# Mutational analysis of a minibinder against RsfS

Target, the ribosomal silencing factor RsfS from an unclassified Candidatus Melainabacteria: MGLNDLDFAFIAANAANEKKGENILLLDVSKLTVISDYFLIVTAKSIPQIEAISKHIEETLLKLNYKMISKEGFVGSNWIVLDFGNLIVHIMSEKERNYYKLERFWSNGIIIDKKKWEKAS

Starting design, an 88-residue minibinder: SEEEAREAALNRMKTSLVRLLEAAFLGSVAQDGVPGVSAEQVEDFREVLDEILAALKEPSEELREAVERLRRLLDEHEKALAVVEAAQ

A model of the two together, with the target as the first chain:
Amino acid sequence: MGLNDLDFAFIAANAANEKKGENILLLDVSKLTVISDYFLIVTAKSIPQIEAISKHIEETLLKLNYKMISKEGFVGSNWIVLDFGNLIVHIMSEKERNYYKLERFWSNGIIIDKKKWEKAS
Amino acid sequence: SEEEAREAALNRMKTSLVRLLEAAFLGSVAQDGVPGVSAEQVEDFREVLDEILAALKEPSEELREAVERLRRLLDEHEKALAVVEAAQ
């Protein structure tokens, strides 16, 4: 009776929300690709906030024994990727997110509605 | 070296981004409605893929494969758009 990957995706999204991450998108891609099941995309306003969100997600999931395979991005980076295998988290500055035009590419069919993942505070 | 580690990390980050873009494309096409991805959006995907590759000195094999896969999907979709347009 343990947590599954969707549970960890919800926990990660809420952890990002707790650190004031913006434009938080949780995507269910499990029926579309074999590479991963969930992508979480978070926008941050500053480099310190990118690091704070990253650290909070990592620490929260580590407490639940959800192991991180890798973390990419360095101190001072506008972009960090946390790879948990079936959950992949992208934390980006607004500038970086706009550079790759990410707002242009999402379909509603793969978005997990905020109402489904957000815990009542 | 530290430079090599940063280049490897950037390759992995960009590969993850390309895989995310592929999922976005597939999700948009799977929504029914023809076309689910417009010609303008196809060009947006291509432009981003070009920028992803242009920023690297030596793209990894994994990144190149991910980019090529999405490019093939975009090419096939563009052909489908052309067929629909010609039938109108």

Binder helix 1 lies across a largely hydrophobic target surface that includes F39, F74, W79, L102, F105 and W106. Helix 2 meets the target's helical segment from Y99 to F105. All structures and outcomes here come from computation, not from laboratory measurement. Each step mutates the baseline, the best design so far.

## The binder's loop and helix 2 periphery

Step 1 tests E58R, at a loop position with no stable target contact. Relative to the baseline, it makes the predicted interaction neither stronger nor weaker. R58 also stays clear of the target, which probably explains why the charge reversal matters little.

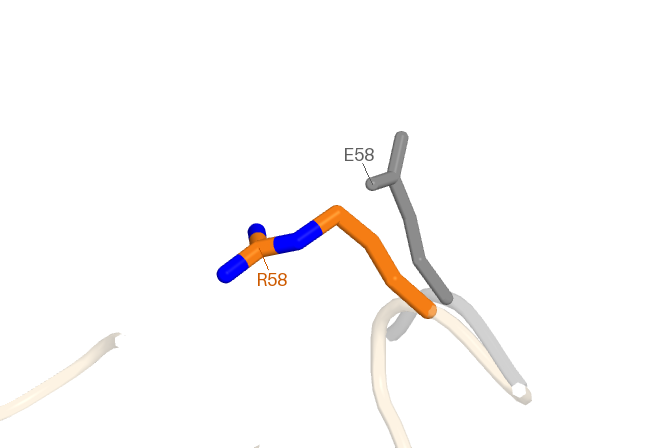
E58R, with no target residue near enough to draw; close-ups show old side chains in gray, new ones in orange and target residues in blue. The close-ups each come from a single predicted structure, whose polar contacts are dashed; only those that persist from model to model count as bonds in the text.

Step 2, E47D, shortens a helix 2 side chain that forms a salt bridge with target K101. When it is introduced, predicted binding is essentially unchanged. D47 loses the bridge, suggesting that this pairing contributes little.

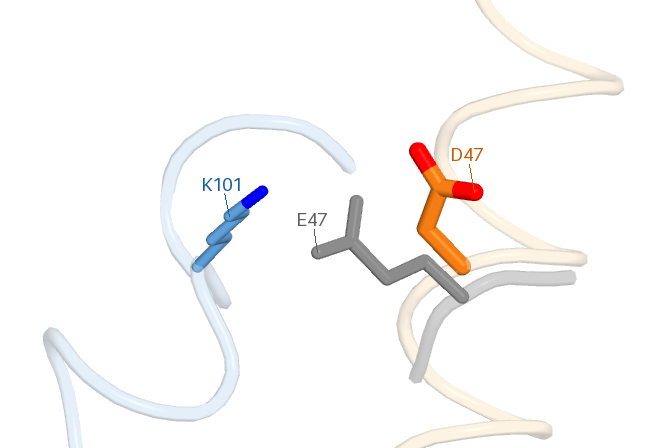
E47D with target K101.

## The hydrophobic face and its borders

Step 3 combines L21F/E51A. L21, in helix 1, rests against target F105, while E51, in helix 2, hydrogen-bonds to target Y99. Under this variant, interaction is predicted to be strongly disfavoured. F21 reaches L102 as well as F105 and A51 still touches Y99, but the binder shifts, losing its hydrogen bond to target H90 and its contacts with I35 and I41. Either mutation could be responsible.

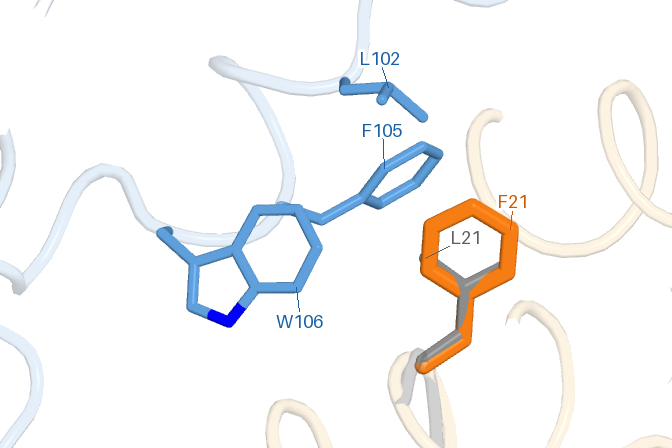
L21F with target L102, F105 and W106, the old binder overlaid on the new pose.

Step 4 makes R12E/L17M in helix 1. R12 forms a salt bridge with target E72, and L17 contacts target W79, Y100 and L102. The modelled interaction is about as strong as the baseline's. E12 stays against E72 without the bridge, while M17 keeps the leucine's partners and adds H90. A flexible hydrophobic side chain appears to serve here, and the bridge seems dispensable.

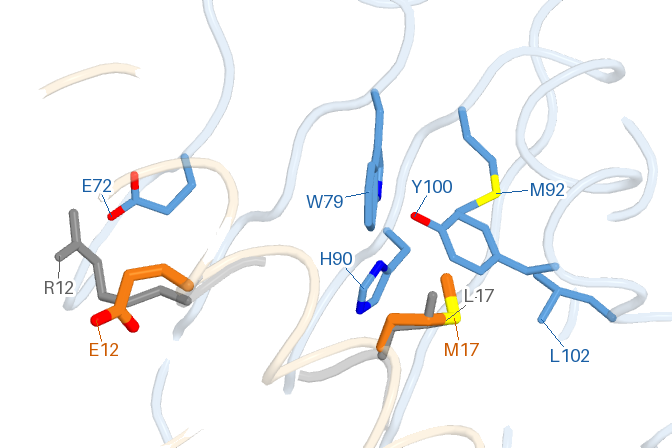
R12E/L17M with target E72, W79, H90, M92, Y100 and L102.

Step 5 introduces S28N/P35R. S28, in helix 1, only grazes target F105 and S107, and the loop residue P35 has no stable contact. Predicted binding improves, and this variant becomes the baseline. N28 hydrogen-bonds to the backbone of F105 and S107 and to the S107 side chain, whereas R35 finds no partner. The amide's longer reach is a plausible cause, although the two mutations are not tested separately.

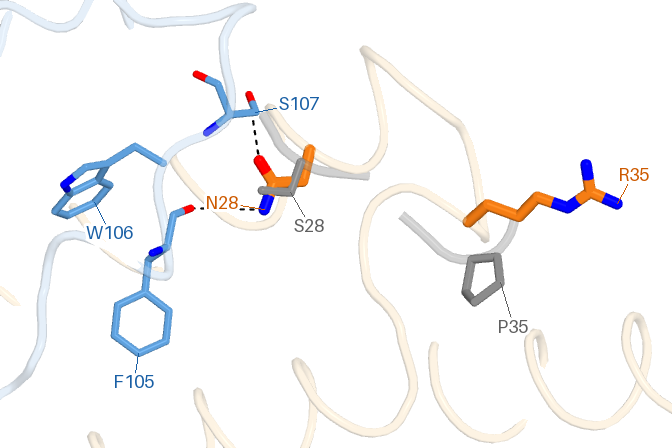
S28N/P35R with target F105, W106 and S107.

Step 6, F45Y, adds a hydroxyl to a helix 2 ring that lies against target F105. Interaction is expected to be disfavoured. Y45 keeps that contact, but binder L20 loses target W106 and N28 loses its bond to the S107 backbone. The hydroxyl may disturb the neighbouring packing.

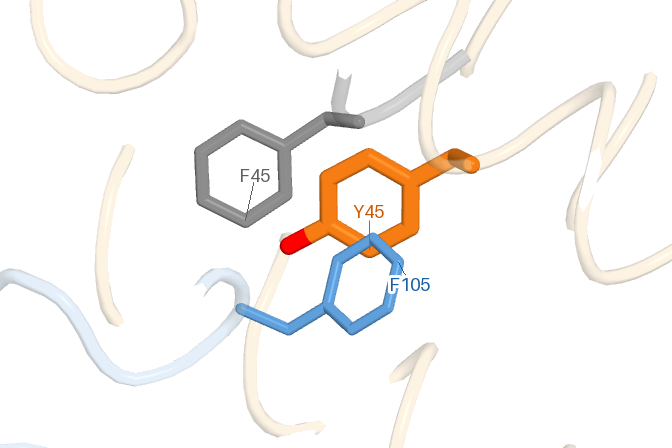
F45Y with target F105.

Step 7 tests L20Y/L26I in helix 1. L20 sits among target F39, I41 and W106, and L26 touches target L32. The pair makes the predicted interaction much weaker. Y20 lies against I35, I88 and H90 instead, I26 has no stable contact, and binder S16 loses its bond to H90. Tyrosine may be too large for the leucine's pocket, but L26I could also contribute.

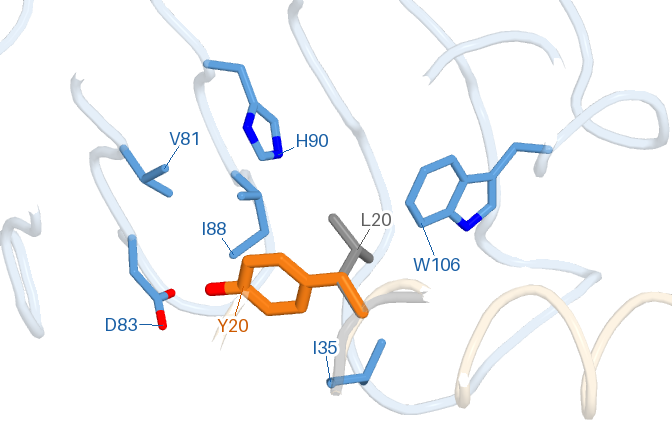
L20Y with target I35, V81, D83, I88, H90 and W106, the old binder overlaid on the new pose.

Step 8 pairs A9V/L21F in helix 1. A9 brushes target E72 and F74, and L21 now contacts target F105 and W106. Computed binding is left essentially unchanged. V9 rests on F74, and F21 on L102 and F105. Phenylalanine can therefore be accommodated at position 21, so the loss in step 3 may reflect E51A or the different sequence background.

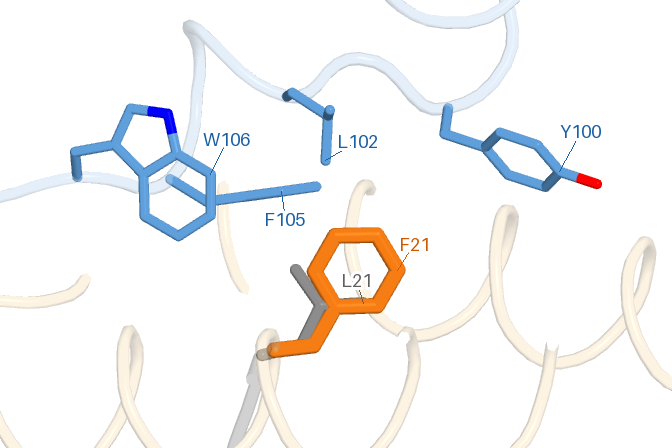
L21F with target Y100, L102, F105 and W106.

Step 9, L21E, places a charge at the same position beside target F105 and W106. Interaction is predicted to be strongly disfavoured, and the binder can no longer be placed reliably. The likely cause is the cost of burying a carboxylate against aromatic rings.

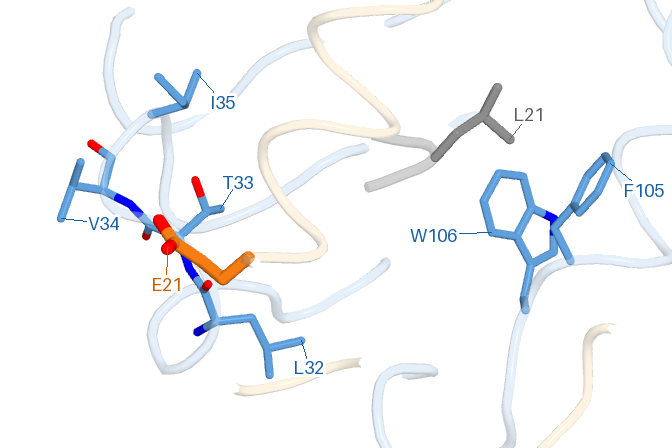
L21E overlaid on the earlier design's pose, with target L32, T33, V34, I35, F105 and W106.

## The target loops around L32 and S107

Step 10 makes S16G/N28L in helix 1. S16 hydrogen-bonds to target H90, and N28 to target F105 and S107. Relative to the baseline, the modelled interaction is much weaker. G16 hardly reaches H90, and L28 touches S107 without hydrogen bonding. Losing polar anchors at both sites probably matters, and glycine may also loosen the helix.

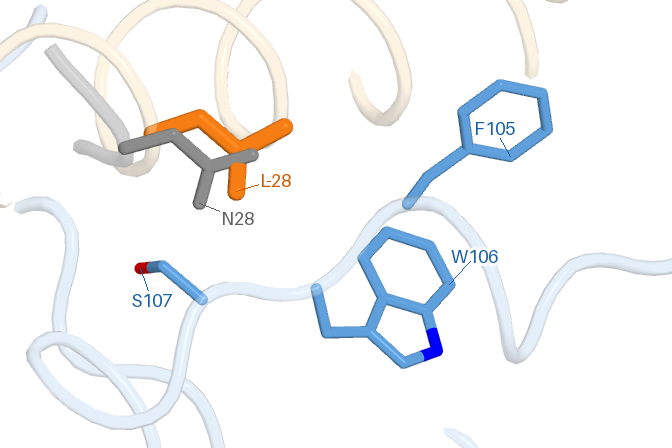
N28L with target F105, W106 and S107.

Step 11 tests N28Q/A30M, changing the same asparagine and a helix 1 alanine that skims target L32. With these mutations, predicted binding stays about the same. Q28 keeps the bond to the F105 backbone but only touches S107, and M30 settles against L32. Retaining an amide may be sufficient, or the methionine may offset the lost bonds.

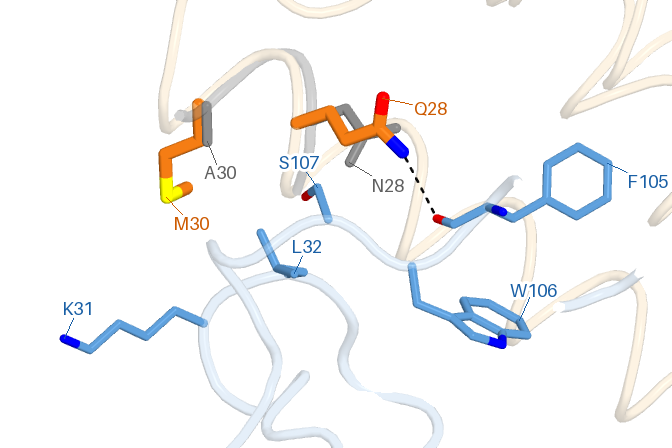
N28Q/A30M with target K31, L32, F105, W106 and S107.

Step 12, R19Y, replaces a helix 1 arginine that lies along target I35. Interaction is expected to be disfavoured. Y19 still contacts I35, while helix 2 rearranges its salt bridges with target K101 and R104. These contacts do not clearly explain the loss.

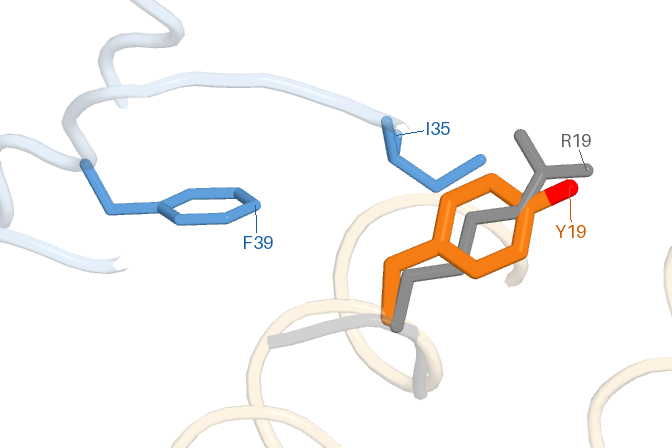
R19Y with target I35 and F39.

Step 13 combines G27D/F45M. G27, in helix 1, is in marginal contact with target L32, S107 and I110, and F45 meets target F105. The predicted interaction becomes much weaker. D27 presses against L32 and hydrogen-bonds to T33, and M45 retains F105, but helix 1 loses contacts with target E72, W79 and V81. The new side chain at 27 may displace the helix, though removing the ring at 45 could also count.

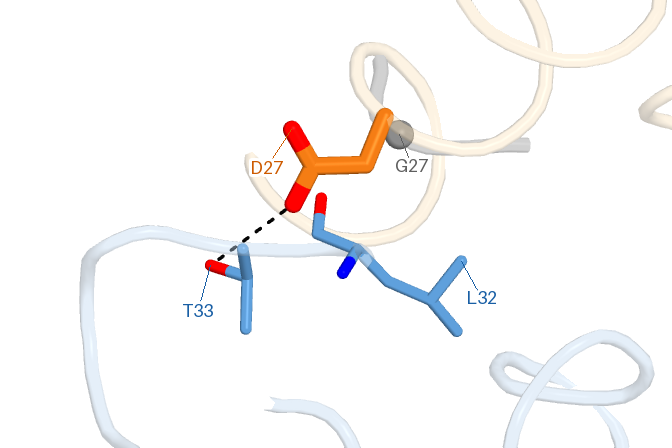
G27D with target L32 and T33, the old binder overlaid on the new pose.

## The F74–W79 surface and the Y99–F105 segment

Step 14 introduces A9L/D44R. A9 lightly touches target E72 and F74, while D44, in helix 2, contacts target F105 and forms a salt bridge with R104. Computed binding is greatly weakened. L9 spreads over E72, G73 and F74. R44 hydrogen-bonds to the Y100 backbone but sits near the positive K101, and binder E47 also loses its bridge to R104. Charge repulsion is a likely contributor, although A9L is not tested alone.

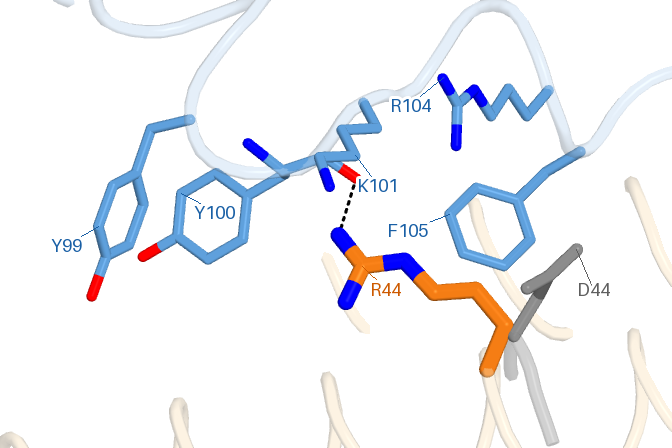
D44R with target Y99, Y100, K101, R104 and F105.

Step 15 tests L17E/L21A. L17 contacts target W79, Y100 and L102, and L21 contacts target F105 and W106. Under this variant, interaction is predicted to be strongly disfavoured. E17 keeps the same neighbours but brings a charge among them, and A21 reaches only L102. Both changes plausibly erode the hydrophobic core of the interface.

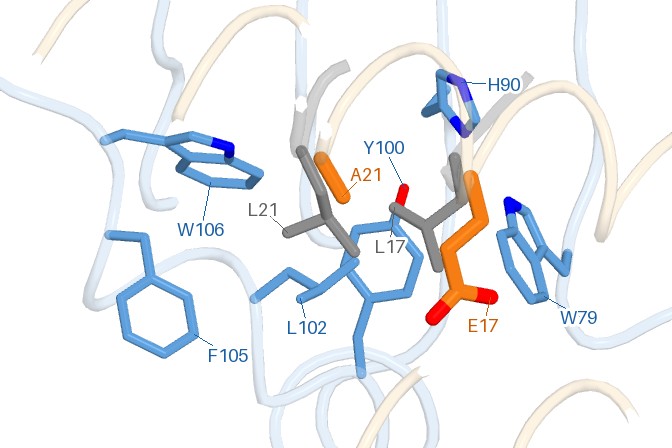
L17E/L21A with target W79, H90, Y100, L102, F105 and W106.

Step 16 makes R6E/L26I, at helix 1 positions touching target F74 and L32, respectively. The modelled interaction is weaker than the baseline's. Both contacts persist, and only the distant bridge from binder E47 to target R104 disappears, so the cause is unclear. A negative charge near target E72 or a β-branched residue in the helix might be unfavourable.

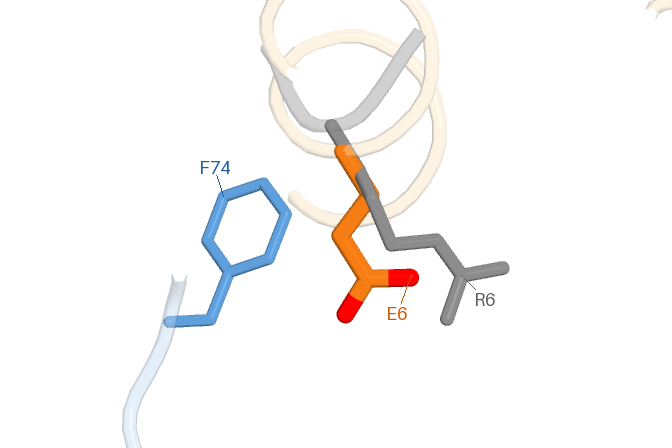
R6E with target F74.

Step 17, E51K, reverses the charge of a helix 2 residue resting against target Y99. Predicted binding improves, and the variant becomes the baseline. K51 keeps that contact and hydrogen-bonds to the Y99 backbone, despite lying near the positive R104. Helix 1 gains contacts with target I35, I88 and N108 while giving up the E72 salt bridge. The backbone bond and this resettling may together explain the gain.

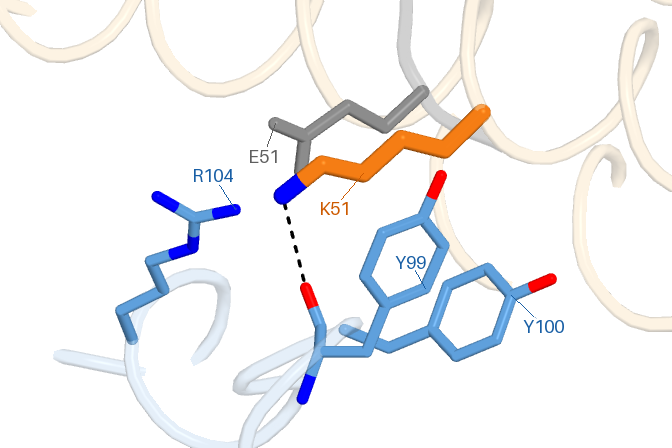
E51K with target Y99, Y100 and R104.

## What the target wants from a binder

The best design carries S28N/P35R/E51K and has a confidently predicted interface: SEEEAREAALNRMKTSLVRLLEAAFLGNVAQDGVRGVSAEQVEDFREVLDKILAALKEPSEELREAVERLRRLLDEHEKALAVVEAAQ

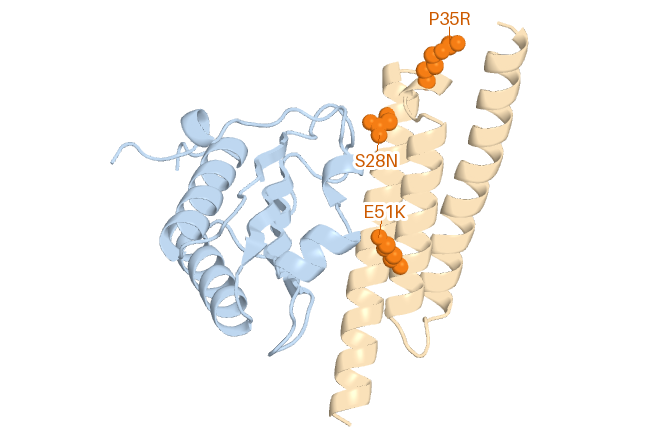
The final complex, with the target in pale blue, the binder in pale orange and side chains that differ from the start as orange spheres.

The predictions favour a hydrophobic helix 1 face, with binder M13, L17, L20, L21 and A24 covering target W79, F39, L102, F105 and W106. Binder F45 and V48 complete the packing around F105. Methionine at 17 and phenylalanine at 21 can be tolerated, whereas glutamate at 21 and tyrosine at 45 are disfavoured.

At the rim, the predictions favour side chains that hydrogen-bond to the target backbone: an amide at binder position 28 for F105, and lysine at 51 for Y99. They also support keeping the acidic D44 opposite target R104, along with R19 beside target I35.

Tyrosine at binder position 20, glutamate at 17, alanine at 21, aspartate at 27, arginine at 44 and S16G/N28L all appear in variants with large predicted losses. They are best avoided, although paired mutations leave individual blame uncertain.